# Fitting a nanobody to a recombinase domain

The target is a resolvase/invertase-type recombinase catalytic domain-containing protein from Erysipelotrichales: MKNSLKVWIHCRVSNEHERYLLNYQKKKLLHLVNHSNLRVIGISSEVSKGTNPHSREISTMKTYAKRKEIDAILVYDPTRILVYDDMFAEFKMYCEMNDVVVISLQEIETSFQSFMLSK

The binder starts as this nanobody: EVQLAESGGGLVEPGGSLRLSCAASGRALFFIALGWGRQAPGKQRELVATINVFGRTEYVDSVKGRFTISRDNAKNTVYLQMNSLKPEDTAVYYCNALAARSSRPFTESWGQGTQVTVSS

Co-folded model of the target and the binder:
Amino acid sequence: MKNSLKVWIHCRVSNEHERYLLNYQKKKLLHLVNHSNLRVIGISSEVSKGTNPHSREISTMKTYAKRKEIDAILVYDPTRILVYDDMFAEFKMYCEMNDVVVISLQEIETSFQSFMLSK
Amino acid sequence: EVQLAESGGGLVEPGGSLRLSCAASGRALFFIALGWGRQAPGKQRELVATINVFGRTEYVDSVKGRFTISRDNAKNTVYLQMNSLKPEDTAVYYCNALAARSSRPFTESWGQGTQVTVSS
């Protein structure tokens, strides 16, 4: 059996009215993990506007990345990390500099559709 | 790198059955899709069956009801059960994978192929 890759799951919604969607995001991401050879190191959830690149949750993920405690961060879509493209790009670059890939369920679904159409 | 190793091909009579296996190995985060393609002599390679990371399957019309794809996620292995084989199923069958890797776009890989021959 080859070594399991270590992953962090992150979920975010913009307001309390959407809190029930945190569980939805978590369930979808855990489903992916259950069908893959991955080991969940941690799961974070927040209700926030997604505009603070220094939030506790963002800082925690960066710390795990720097310490090489994880191989990937899984999210429902990129805006679950940070809503502004430039902020997300900076976060993604930080993770990649530490050999951590940031992958969204959105990318997986889009790539499967493209894979099917190209055949 | 992702390596795909096919097995299970052979010679079979029309109406017979074969089960193909493909073991996926190497460094990848996970396999978004696994599948089978085939290439008959003088023809283009065609996708035959796929199964995605969620377990959803797709088949080309010519094999629906006869072929079944399945996967064992613990072993990173995909199977193709081929029943009611016809001479037109004769081809080299290739394992196919779409894999997530580090920070790069998802990577497509193909195996070396296994020959399936259906003849009287």

The site is a largely hydrophobic surface. One target helix supplies His31, Leu32 and His35, while a helical stretch near the C-terminus presents Ile108, Ser111, Phe112, Phe115 and Met116, followed by the terminal Lys119. Strand residues Leu5, Leu38, Ala72 and Ile103 complete the patch. The nanobody meets it with all three binding loops, CDR1 to CDR3, and a few framework residues.

All structures and effects on binding here are computed, with an interface score standing in for experiment. Numbering is sequential along each chain and follows no antibody scheme. Each mutant is built on the best design so far and compared with it.

## CDR2's Phe54 and the target helices

The first mutant combines Phe54Tyr with Asn96Tyr and scores below the starting design. Originally, Phe54 in CDR2 rests against the target's His31 and Leu105, and Asn96 in CDR3 against its Phe115. One change adds a hydroxyl and the other a whole ring, so crowding is possible, but the mutant has no reliable predicted pose in which to check.

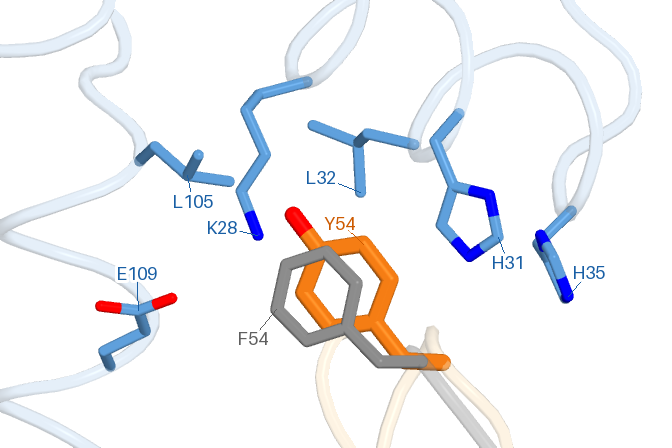
Phe54Tyr is shown with the old side chain in gray, the new one in orange and target residues, including His31 and Leu105, in blue. Each close-up shows one of several predicted models, with close polar atoms joined by dashes; the text counts only contacts that most of the models share.

Ala33Tyr with Phe54Asn also scores below the start. The binder's small Ala33 lies against target Phe112 and Phe115, where tyrosine may not fit, and asparagine gives up the aromatic surface of Phe54. Either could matter, and the model cannot place this mutant with confidence.

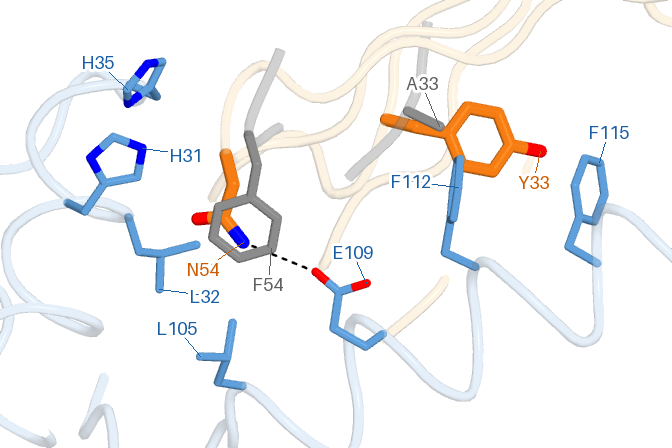
Phe54Asn and Ala33Tyr appear with target His31, Leu105, Phe112 and Phe115.

## The edge of CDR1 and the CDR3 loop

With Gly26Asp, the score falls below the starting design's. Neither residue holds a steady contact with the target, yet the nanobody shifts. Its Leu29 leaves target Leu5, Leu38 and Ala72, while its Val53 and Phe54 reach target Ile108. Glycine may allow a backbone shape that keeps CDR1 seated on the strands.

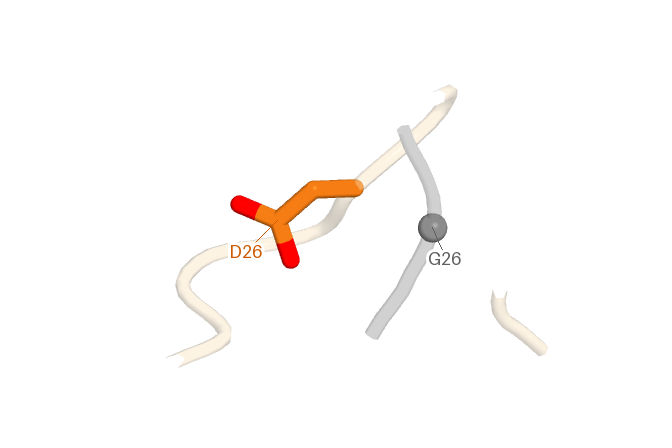
Gly26Asp is shown with the old binder laid onto the new pose and no target residue near enough to draw.

Leu98Tyr scores below the start as well. This CDR3 leucine sits against target Ser111 and Phe115, whereas the tyrosine finds no lasting partner. The pose moves, taking binder Leu29 and Phe30 off target Ile103, and Leu29 off target Leu38. The longer, stiffer side chain probably fits poorly in leucine's space.

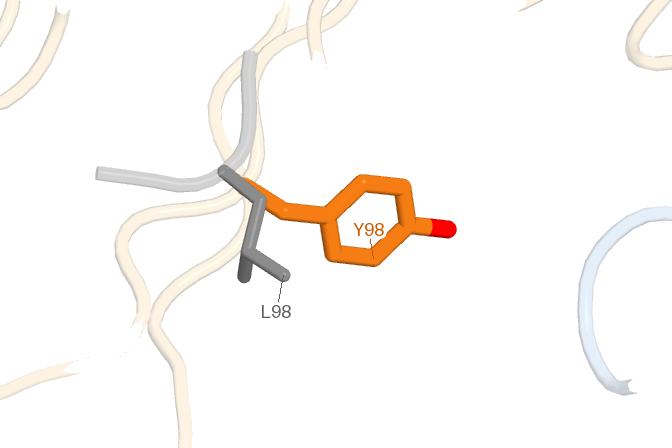
Leu98Tyr appears with the old binder overlaid on the new pose and no target residue within drawing range.

Pairing Leu98Ile with Ser102Leu puts the score far below the start. Before the changes, Leu98 meets target Ser111 and Phe115, and Ser102 only grazes target Val101. Afterwards, no dependable pose emerges. Isoleucine branches closer to the backbone and may spoil the fit, though its effect cannot be separated from that of the new Leu102.

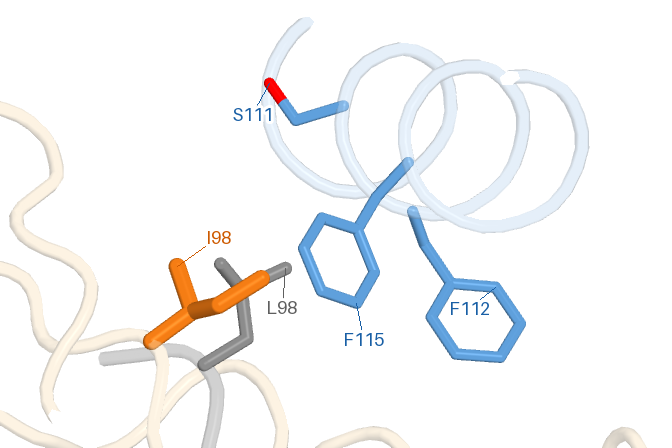
Leu98Ile is drawn beside target Ser111, Phe112 and Phe115.

Ser102Ala alone scores about level with the starting design. The faint touch on target Val101 disappears, and binder Phe106 picks up target Ile103. The serine hydroxyl seems to contribute little, and the change is not kept.

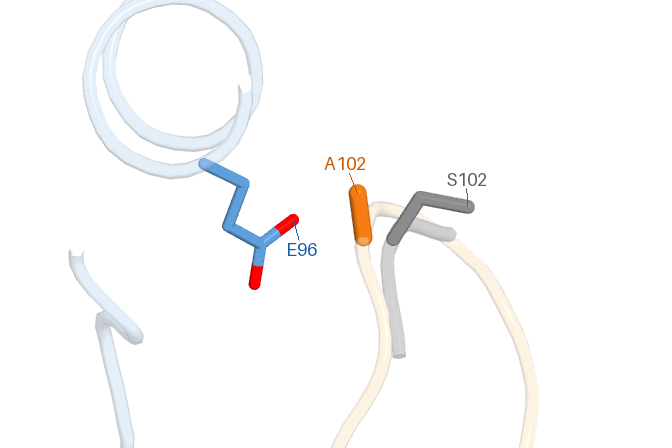
Ser102Ala is shown near target Glu96, with the old binder laid onto the new pose.

A mutant carrying Ser102Tyr and Phe106Ile comes in below the start. Tyr102 merely brushes target Asp99 and Val101, and Ile106 keeps the phenylalanine's contacts with target Glu107 and Ser111. The losses appear in CDR1, where Leu29 parts from target Leu38 and Ala72, and Phe30 from target Leu32. One or both CDR3 changes may disturb how that loop sits.

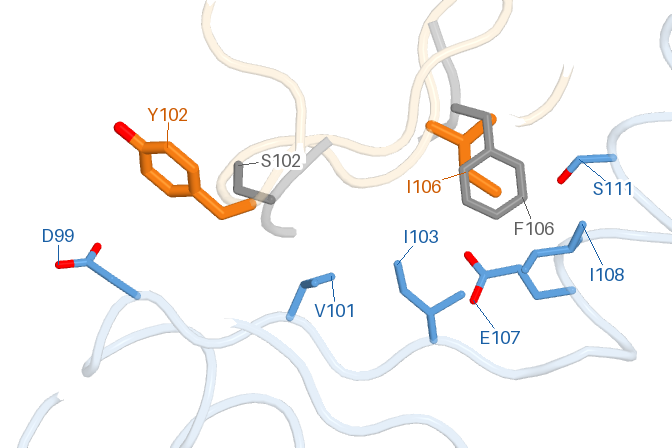
Phe106Ile and Ser102Tyr appear with target Asp99, Val101, Glu107 and Ser111.

## CDR1 and the target strands

Phe30His scores far below the starting design. Phe30 lies among three aliphatic target residues, Leu32, Ile103 and Ile108, and the histidine mutant cannot be placed reliably. Histidine keeps a flat ring, but its nitrogens need hydrogen-bond partners that these side chains cannot offer, a likely reason for the drop.

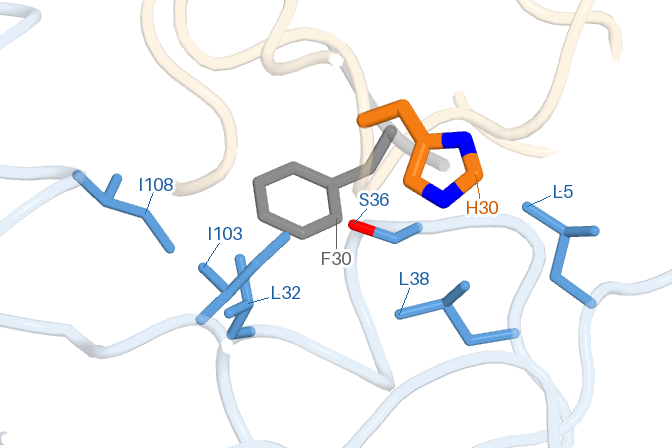
The Phe30His mutant is laid onto the earlier design's pose, among target Leu32, Ile103 and Ile108.

Together, Gly26Thr and Phe30Glu score below the start. Thr26, like the glycine, has no steady target contact, and Glu30 trades the phenylalanine's packing for a glancing touch on target Val101. In the shifted pose, binder Leu29 loses target Leu38, Ala72 and Ile103, while binder Phe54 gains target Leu74 and Ile108. The cost of burying a charge could explain the move, although losing the glycine may contribute.

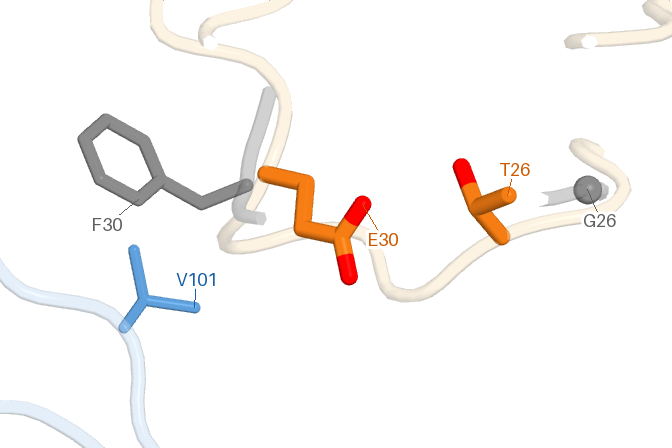
Phe30Glu and Gly26Thr are shown with target Val101, the old binder overlaid on the new pose.

Ala28Lys plus Leu98Gly lands far below the starting design. Ala28 makes only marginal contact with target Leu5, and lysine puts a long, charged side chain there. Glycine removes the side chain that meets target Ser111 and Phe115, and may loosen CDR3. With two changes and no trustworthy pose, the cause stays open.

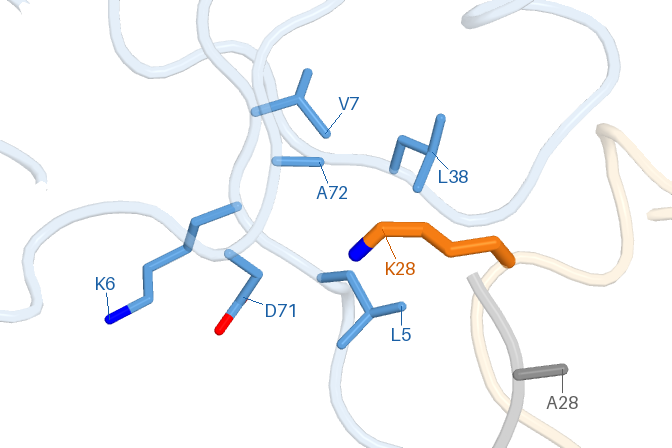
Ala28Lys is laid onto the earlier design's pose, near target Leu5, Lys6 and Asp71.

## Across the three loops

Val53Tyr with Arg101Ser scores far above the starting design. In CDR2, Val53 reaches only target Leu32. Tyr53 keeps that contact and adds target Leu105, Ile108, Glu109 and Phe112, bridging the two helical parts of the site. Position 101 in CDR3 just skims target Val101 both before and after.

Two hydrogen bonds also appear: a backbone bond between binder Phe54 and target His35, and another from binder Asn96 to target Lys119. Meanwhile, the binder's Leu29, Glu58 and Asn73 lose their packing against target Leu38, Met116 and His35, respectively. The ring filling space that valine leaves empty is the likeliest explanation for the gain, though neither change is tested alone. Both carry forward in the new best design so far.

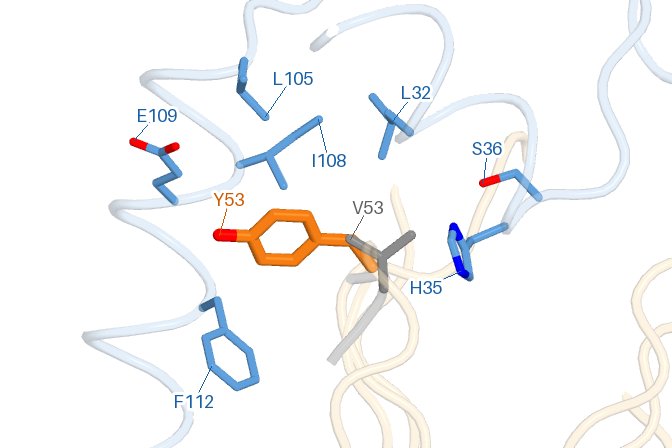
Val53Tyr is drawn among target Leu32, Leu105, Ile108, Glu109 and Phe112.

Adding Ala28Ile and Phe106Ile lifts the score above that design's, and both are kept. Ile28, like the alanine, hardly reaches target Leu5, but its neighbour Arg27 now forms a salt bridge with target Asp71. Ile106 retains target Glu107 and Ser111 and adds Ile103, a natural partner for an aliphatic side chain. Phe106Ile also appears in the lower-scoring Ser102Tyr mutant, so the accompanying change or the background evidently matters, and the credit cannot be divided.

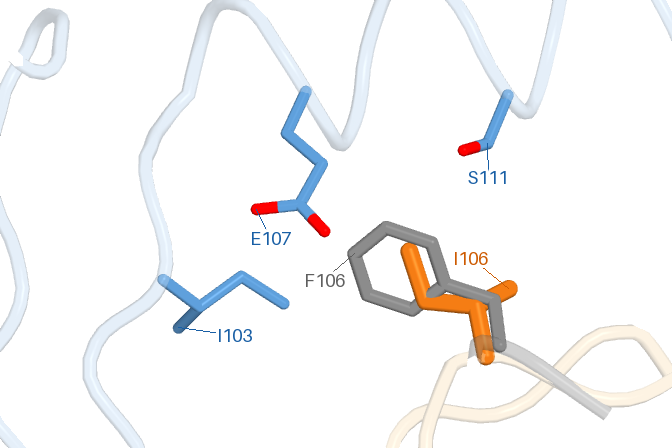
Phe106Ile appears beside target Ile103, Glu107 and Ser111.

## CDR1 around target Ile108

Ile32Trp scores far below the best design so far. The binder's Ile32 nestles against target Ile108 and Phe112, both of which also contact binder Tyr53. Tryptophan's double ring is probably too large for this occupied space, though there is no confident model of the mutant complex to confirm a clash.

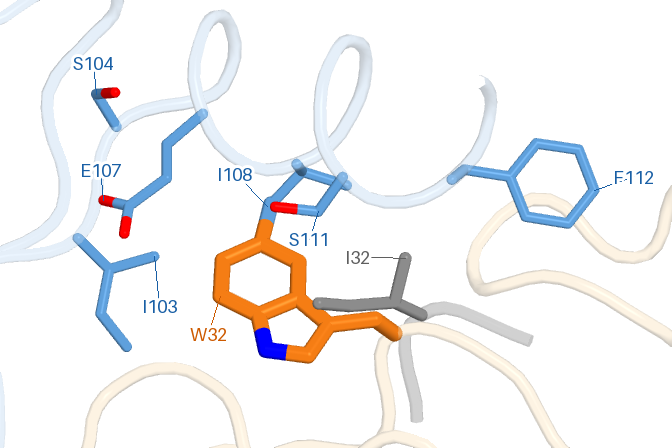
Ile32Trp is shown with target Ile103, Ile108, Ser111 and Phe112.

Phe30Ile scores above the best design so far and takes its place. By this stage, Phe30 contacts target Ile103 and Ile108, whereas Ile30 contacts target Leu32 and Ile108. That exchange alone does not explain the gain, but the smaller side chain may fit more comfortably now that Tyr53 shares the patch. Set beside the histidine and glutamate mutants, it suggests that position 30 needs to be nonpolar but can do without a ring.

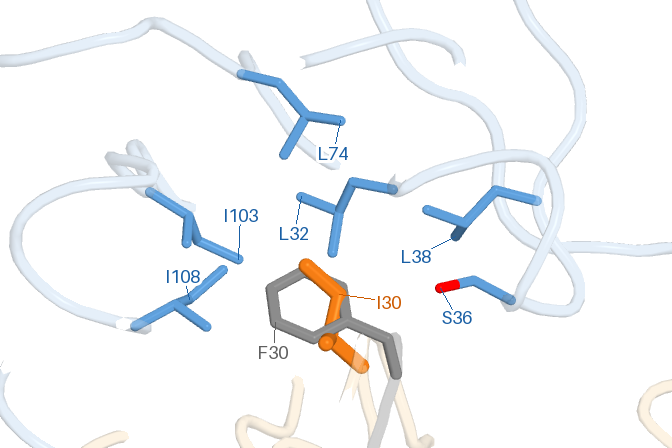
Phe30Ile is drawn among target Leu32, Leu38, Ile103 and Ile108.

## CDR3 around target Phe115

With Leu98His, the score drops far below that of the best design so far. Histidine keeps leucine's contact with target Phe115 but loses Ser111. Binder Leu47 gains target Phe115, while the binder's Asn96, Phe54 and Asn73 come away from target Phe115, Leu105 and Ser36, respectively. A flat, polar ring seems a poor substitute for leucine, with effects that spread across the interface.

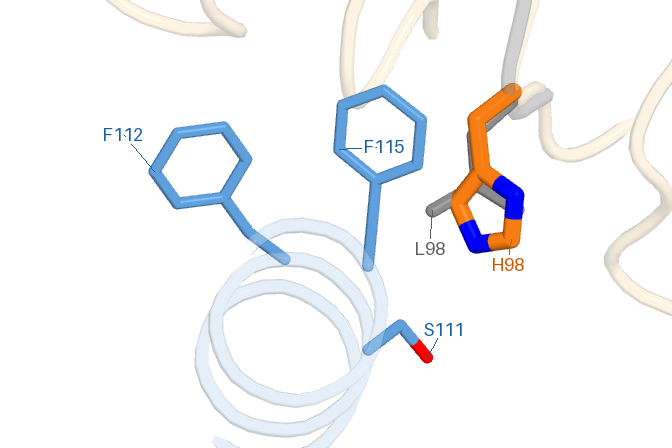
Leu98His appears next to target Ser111, Phe112 and Phe115.

Asn96Ala likewise scores far below the best design so far. Asparagine both leans on target Phe115 and hydrogen-bonds to target Lys119, while alanine scarcely reaches the ring and has no side-chain oxygen for the bond. The nanobody shifts, breaking the salt bridge from its Arg27 to target Asp71 and pulling its Ile30 and Ile32 off target Ile108 and Phe112, respectively. New contacts, such as binder Ile30 with target Leu38 and binder Glu58 with target Met116, do not compensate. Asn96 may help hold the whole binder in position.

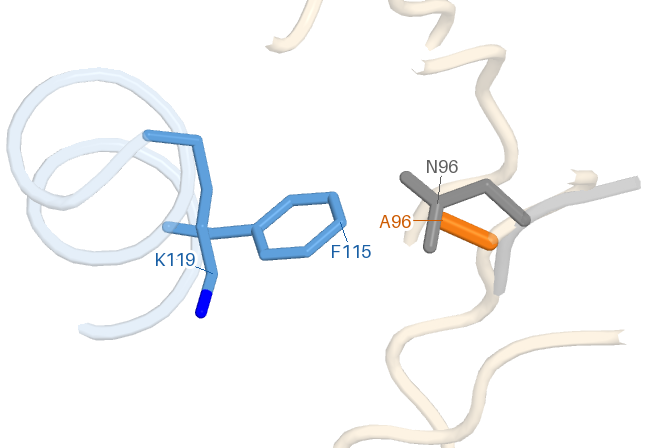
Asn96Ala is shown with target Phe115 and Lys119.

## The whole interface

The best design overall carries Ala28Ile, Phe30Ile, Val53Tyr, Arg101Ser and Phe106Ile. It scores far above the start, and its interface is predicted with confidence.

Its sequence is: EVQLAESGGGLVEPGGSLRLSCAASGRILIFIALGWGRQAPGKQRELVATINYFGRTEYVDSVKGRFTISRDNAKNTVYLQMNSLKPEDTAVYYCNALAASSSRPITESWGQGTQVTVSS

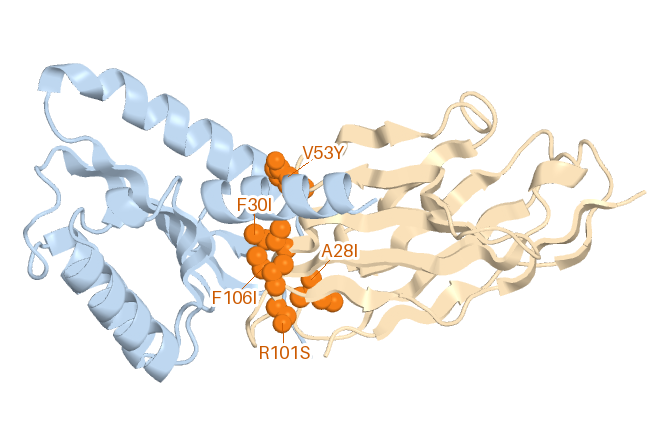
The final complex shows the target in pale blue and the binder in pale orange, with side chains that differ from the start as orange spheres.

The predictions favor a binder that covers this target's hydrophobic surface with side chains of well-matched size. In CDR2, that means aromatics: Tyr53 spanning from target Leu32 to Phe112, and Phe54 against target His31, Leu32 and Leu105. In CDR1, it means aliphatic residues: Leu29 on the strands, Ile30 and Ile32 around target Ile108, and a small Ala33 against target Phe112 and Phe115. In CDR3, Ile106 rests on target Glu107 and Ser111, and leucine is preferred at 98, since every mutant replacing it scores lower.

Polar contacts complete the modelled interface. Binder Asn96 and Glu108 engage target Lys119, binder Arg27 pairs with target Asp71, and framework Arg71 hydrogen-bonds to the backbone of target His35.

The predictions argue against polar or charged residues at binder position 30, tryptophan's bulk at 32, rings at 98 and trimming Asn96 to alanine. They also favor keeping the binder's Gly26, which may shape CDR1 despite having no steady target contact of its own.